The target is the stress-response A/B barrel domain-containing protein from Streptomyces.

Target sequence: MIRHTVLFRFRPEVDWSDARARAAEAATAGHPDHIEEILGWEFGRNMTERPVAYDFALIGTFADRGAVDRYLVHPDHVRGVELWKEIATWVVADFAVA

Starting antibody Fv, with heavy (HC) and light (LC) chains each numbered sequentially: VH: QVQLVQSGAEVKKPGSSVKVSCKASGGSISRSFVSWVRQAPGQGLEWMGWIVPKYDVANYAQKFQGRVIITADESSNTAYMELNSLKSEDTAVYYCAKEEMTELDQFDQYILKGLDIWGQGTMVTVSS VL: DIVLTQTPLSLPVSLGDQASISCRSSQSLVYSDGDTDLHWYLQKPGQSPKLLIYKVSNRASGVPDRFSGSGSGTDFTLKISRVEAEDLGVYFCSQAKGLLYTTFGAGTKLELK

All structures and binding effects here were computed and would need experiments to confirm them.

## Round 1: HC I111T

The HC I111T substitution boosted predicted affinity and became the baseline. Neither side chain at this CDR-H3 position touched the target steadily. Elsewhere, LC Y31 gained contact with target E86 and HC D108 lost contact with target L72, but neither shift clearly explained the gain.

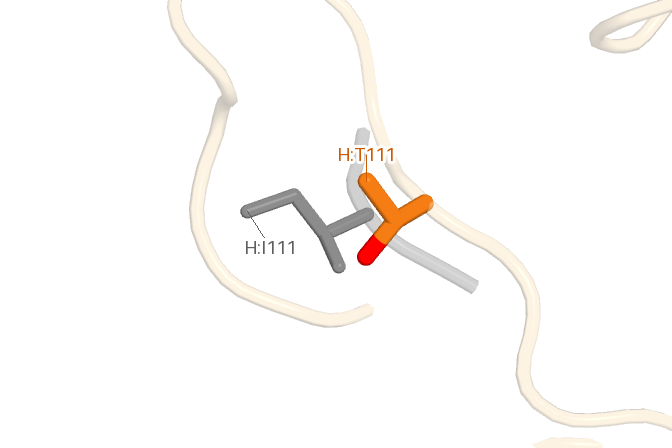
HC I111T, with the old side chain gray and the new one orange; target residues, blue in these close-ups, are too distant to appear. Each close-up shows one of several predicted models, with close polar atoms joined by dashes; some don't hold up in repeat predictions, and the text doesn't count them.

## Round 2: LC G98F

For LC G98F, the prediction was much weaker binding. In CDR-L3, glycine had only grazed target E82. Phenylalanine packed against target E82 and K85, while neighboring LC L99 lost target V78. The ring may have crowded the loop, or the loop may have needed glycine's backbone freedom.

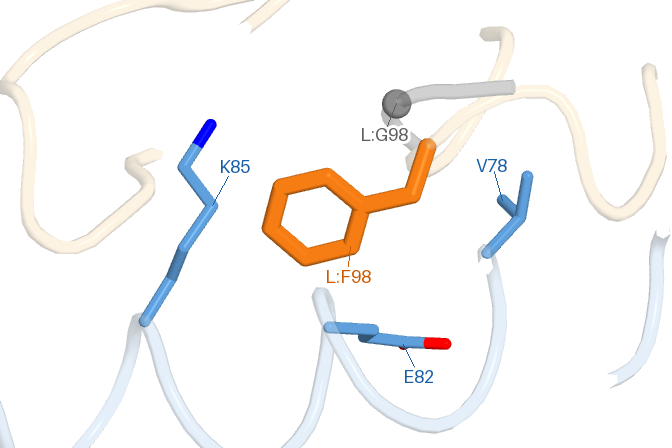
LC G98F with target V78, E82 and K85.

## Round 3: HC Q109F

Carrying HC Q109F, the binder was predicted to bind far worse than the baseline. Glutamine in CDR-H3 had rested on target V81, and phenylalanine reached H77 as well. The added contact did not account for the loss; perhaps this helical surface suited a slimmer, polar side chain.

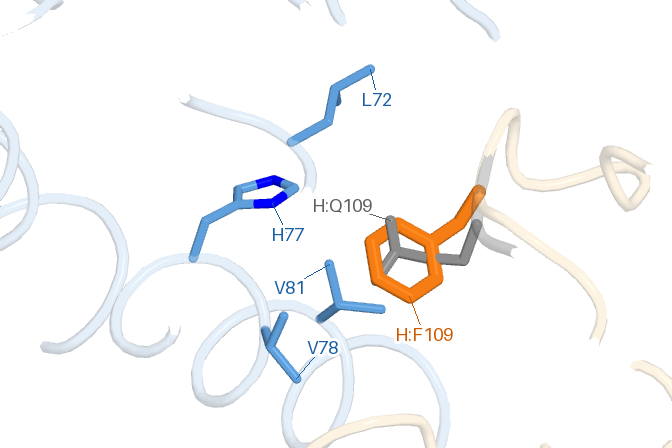
HC Q109F with target L72, H77, V78 and V81.

## Round 4: HC A58Q + N59Y + Y110V

The computed change for HC A58Q + N59Y + Y110V was a large decrease in binding. In CDR-H2, A58 had skimmed target P75 and N59 had packed against it, while Y110 in CDR-H3 lay on target V73. The variant could not be placed reliably on the target, and no single substitution could be blamed.

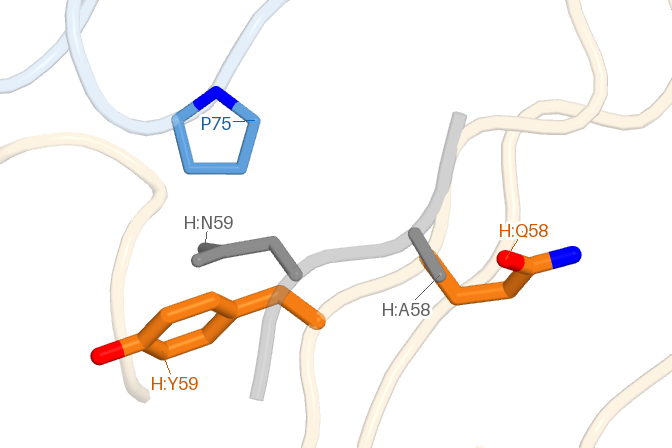
HC N59Y and A58Q with target P75.

## Round 5: HC Y55M + L104P + LC L100F

The HC Y55M + L104P + LC L100F combination severely compromised predicted affinity. HC M55 kept tyrosine's contacts with target D69, R70 and V73, and HC P104 still met target L72. In CDR-L3, however, leucine had spanned target V78, R79 and E82, whereas phenylalanine held only R79. A poorer fit there was plausible, though not isolated.

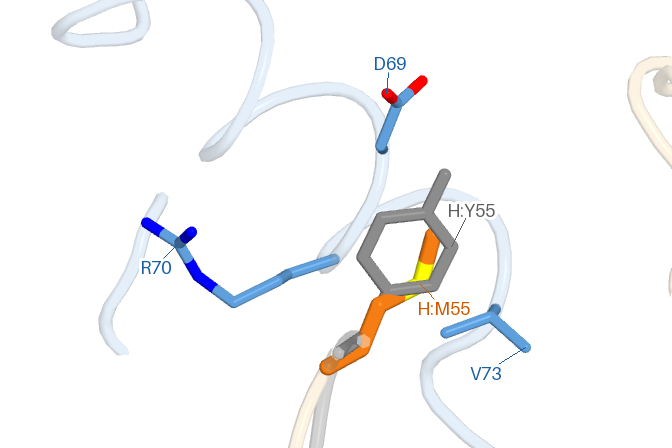
HC Y55M with target D69, R70 and V73.

## Round 6: HC D108Y

HC D108Y was predicted to enhance binding and joined the baseline. Aspartate in CDR-H3 had only brushed target H4, L72 and V92. Tyrosine packed against all three and against target D94, to which it also hydrogen-bonded. The ring probably filled the space between helix and sheet, while replacing a negative charge near D94 with a hydrogen-bond donor.

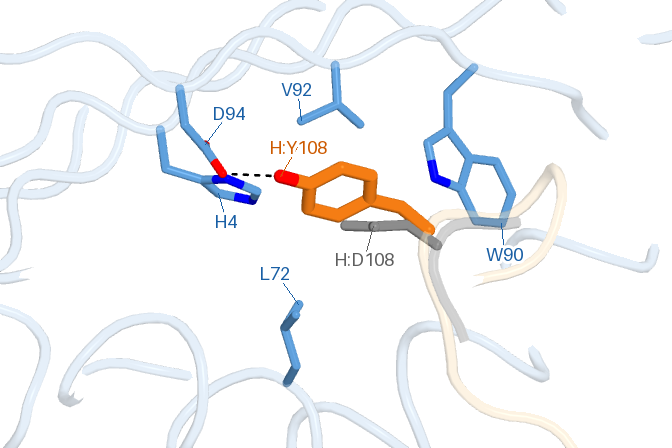
HC D108Y with target H4, L72, W90, V92 and D94.

## Round 7: HC F107N

With HC F107N, the binder was expected to bind worse than the baseline. Phenylalanine in CDR-H3 had packed against target K85 and W90, its backbone hydrogen-bonding to W90. Asparagine kept the W90 contacts and added a hydrogen bond to that residue's backbone, but lost K85. The extra bond apparently could not replace a ring lying against lysine's aliphatic stem.

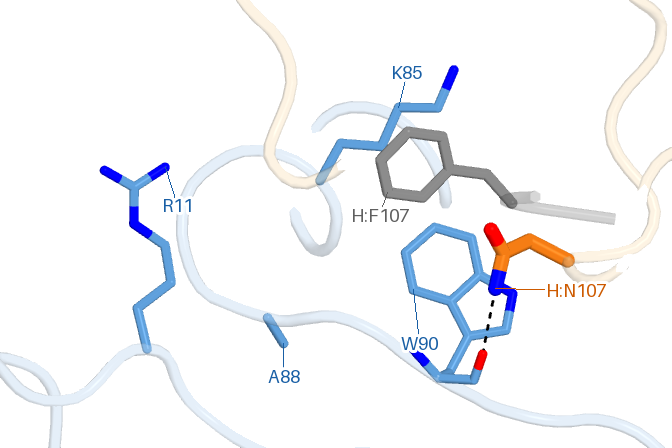
HC F107N with target R11, K85, A88 and W90.

## Round 8: HC F107Q + Y110F + LC L99G

Predicted binding fell sharply with HC F107Q + Y110F + LC L99G. Like asparagine, HC Q107 held target W90 but not K85. HC F110 stayed on target V73, while glycine at LC 99 gave up most of leucine's contact with target V78. Lost nonpolar packing in both loops may have contributed.

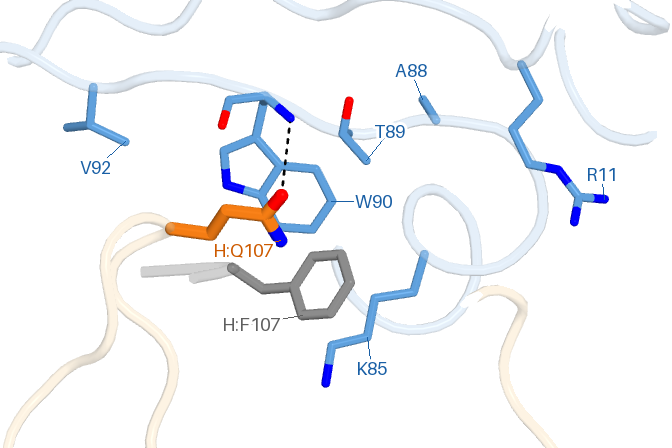
HC F107Q with target R11, K85, A88, T89, W90 and V92.

## Round 9: HC K54I + T102G + K113R

The HC K54I + T102G + K113R combination left predicted affinity about the same and was not kept. Position 54 in CDR-H2 and positions 102 and 113 in CDR-H3 had no lasting target contact before or after. HC Q109 lost a hydrogen bond to the backbone of target L72, without evident net cost.

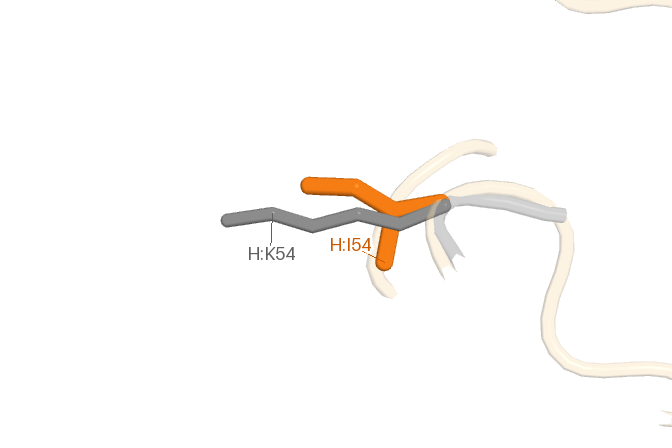
HC K54I, with no target residue near enough to draw.

## Round 10: HC Y55S + Y108N + LC L99I

For HC Y55S + Y108N + LC L99I, the prediction was greatly reduced binding. HC Y55 had covered target D69 and R70, hydrogen-bonding to D69; HC Y108 had filled its site by target D94; and LC L99 had met target V78. No dependable binding geometry emerged, possibly because two anchoring rings went at once.

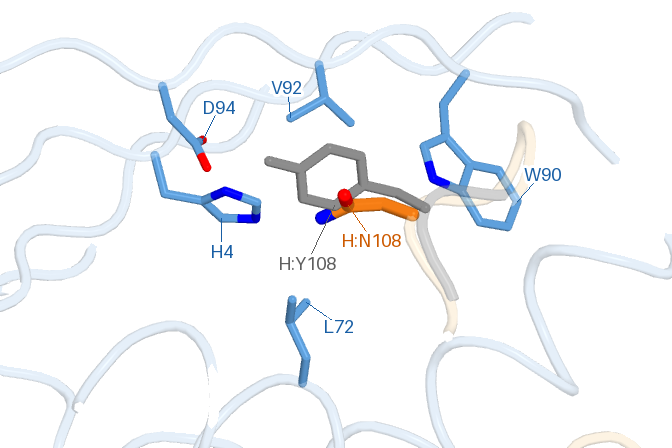
HC Y108N with target H4, L72, W90, V92 and D94.

## Round 11: HC S28T

Carrying HC S28T, the binder was predicted to bind much like the baseline, which stayed unchanged. Neither side chain at this CDR-H1 position engaged the target, so the added methyl group presumably had nothing to pack against.

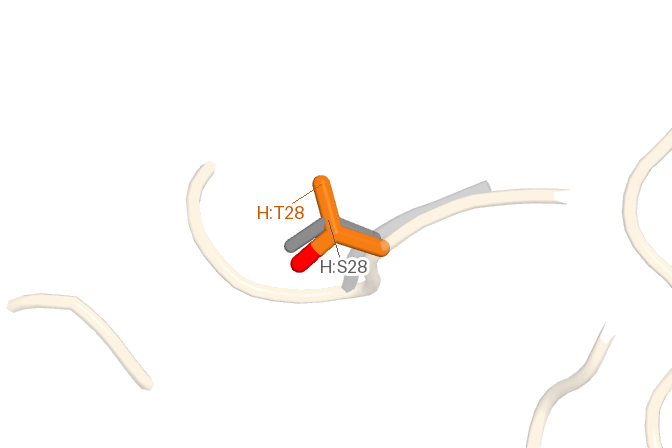
HC S28T, with no target residue close enough to show.

## Round 12: HC F107R + LC Y31S + G98S

The computed effect of HC F107R + LC Y31S + G98S was a steep drop in binding. HC R107 kept target W90, lost K85 and brought positive charge near target R11. In CDR-L1, serine lost Y31's faint contacts with target E82 and K85, while LC S98 pressed on E82, which LC K97 no longer packed against. Repulsion and a disturbed CDR-L3 could both have mattered.

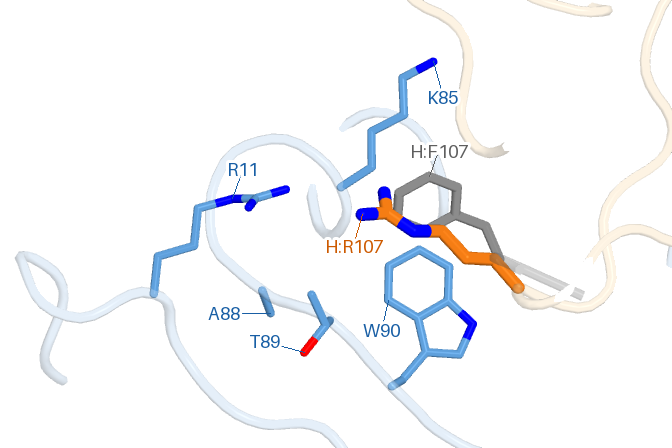
HC F107R with target R11, K85, A88, T89 and W90.

## Round 13: LC G98M

The LC G98M substitution badly compromised predicted affinity. Methionine packed against target E82 and K85, which glycine had only grazed, and its backbone hydrogen-bonded to E82. Yet the heavy chain lost contacts: W50 with target V73, F107 with K85 and Q109 with L72. Even a flexible side chain here seemed to unsettle the wider interface.

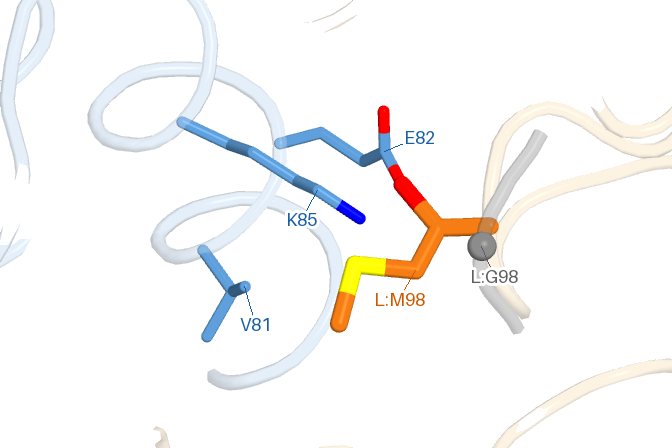
LC G98M with target V81, E82 and K85.

## Round 14: HC K54I + T102G + Y110P

HC K54I + T102G + Y110P was predicted to enhance binding and became the baseline. HC I54 and G102 stayed off the target, and proline took over tyrosine's contact with target V73. LC L99 gained V73 and HC Q109 gained target V81, although HC Y55 lost its hydrogen bond to target D69.

Because K54I + T102G had been neutral alongside K113R, Y110P was the likeliest contributor, though it was never tested alone. Proline may have stiffened CDR-H3 and left room for closer packing.

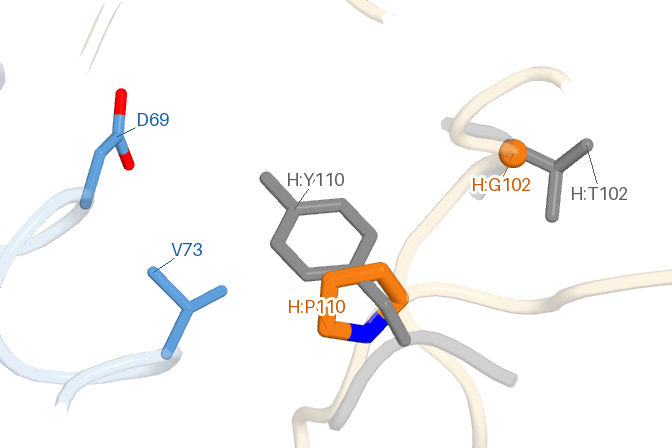
HC Y110P and T102G with target D69 and V73.

## Round 15: HC Y108G

With HC Y108G, the binder was expected to bind far worse than the baseline. Tyrosine's packing against target H4, V92 and D94 vanished along with its hydrogen bond, leaving only a faint touch on L72. HC L104 lost L72 too. This supported the reading of tyrosine as an anchor.

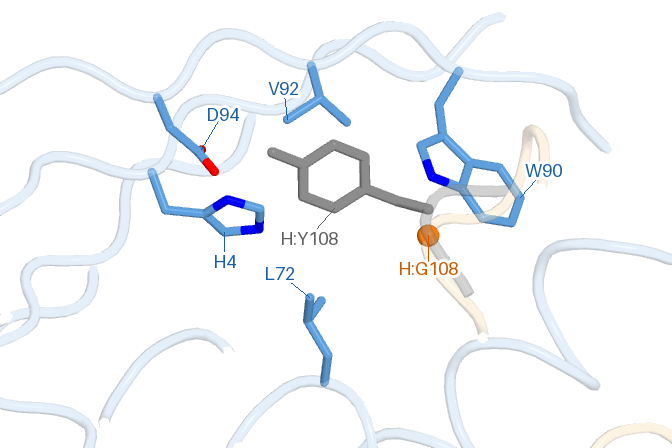
HC Y108G with target H4, L72, W90, V92 and D94.

## Round 16: HC Q109S

Predicted binding decreased with HC Q109S. Glutamine had hydrogen-bonded to the backbone of target L72 and packed against V81; serine lost the bond and scarcely reached V81. Since phenylalanine had also fared poorly, the site seemed to need both reach and a polar tip.

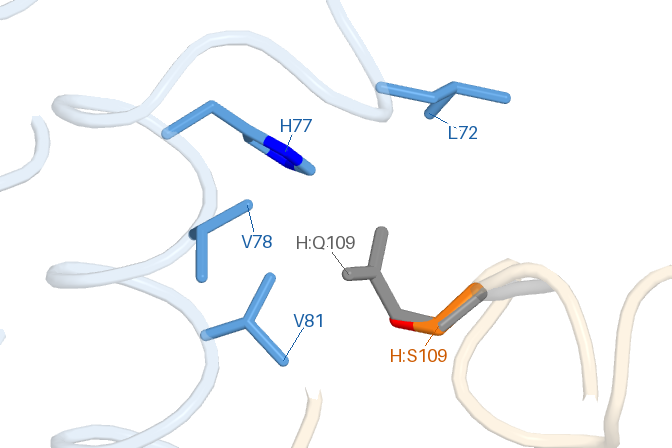
HC Q109S with target L72, H77, V78 and V81.

## Round 17: LC G98E

The LC G98E substitution greatly lowered predicted affinity. Glycine had grazed target E82 and K85; glutamate grazed only E82, and HC W50 lost target V73. Like charges may have repelled, but uncharged replacements had also suffered, pointing to a need for glycine's size or flexibility.

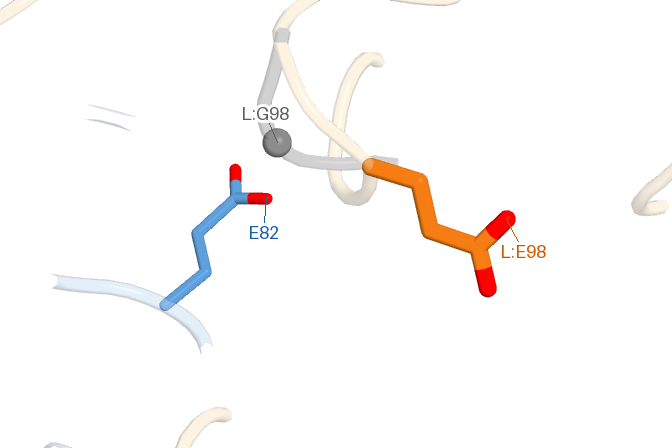
LC G98E with target E82, the old binder overlaid on the new pose.

## What the predictions favor

The best design came from round 14 and carried HC K54I + T102G + D108Y + Y110P + I111T. It was predicted to bind far better than the start, with a confidently modelled interface.

Final sequence: VH: QVQLVQSGAEVKKPGSSVKVSCKASGGSISRSFVSWVRQAPGQGLEWMGWIVPIYDVANYAQKFQGRVIITADESSNTAYMELNSLKSEDTAVYYCAKEEMGELDQFYQPTLKGLDIWGQGTMVTVSS VL: DIVLTQTPLSLPVSLGDQASISCRSSQSLVYSDGDTDLHWYLQKPGQSPKLLIYKVSNRASGVPDRFSGSGSGTDFTLKISRVEAEDLGVYFCSQAKGLLYTTFGAGTKLELK

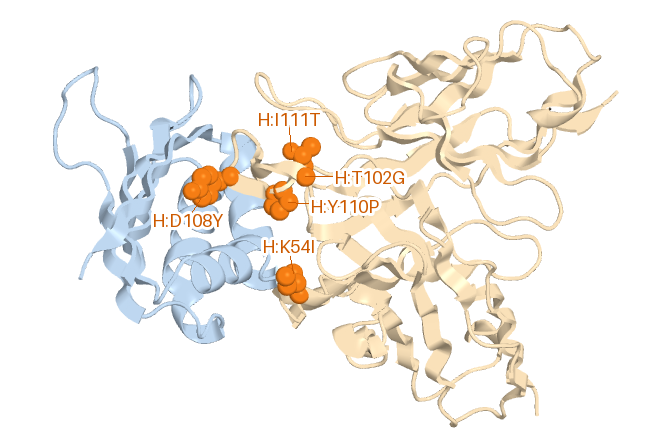
The final complex, with the target pale blue, the binder pale orange and side chains that differ from the start as orange spheres.

The predictions favor a CDR-H3 with tyrosine at HC 108, against target H4, L72, V92 and D94, and phenylalanine at HC 107, across target K85 and W90. Glutamine suits HC 109, reaching target L72 and V81. With less certain individual credit, they favor proline at HC 110, on target V73, and threonine at HC 111, away from the target.

Around this core, the best model kept HC W50, Y55 and V57 on target V73, HC N59 on P75, and HC L104 on L72. LC L99 and L100 covered target V78, and LC K97 formed a salt bridge with target E86. These positions were changed only in combination or not at all, so their requirements remain less clear.

The predictions argue against replacing glycine at LC 98, putting polar residues at HC 107, shrinking HC 108, or making HC 109 either short or aromatic. Extra contacts alone did not ensure better predicted binding, especially when established packing was lost elsewhere.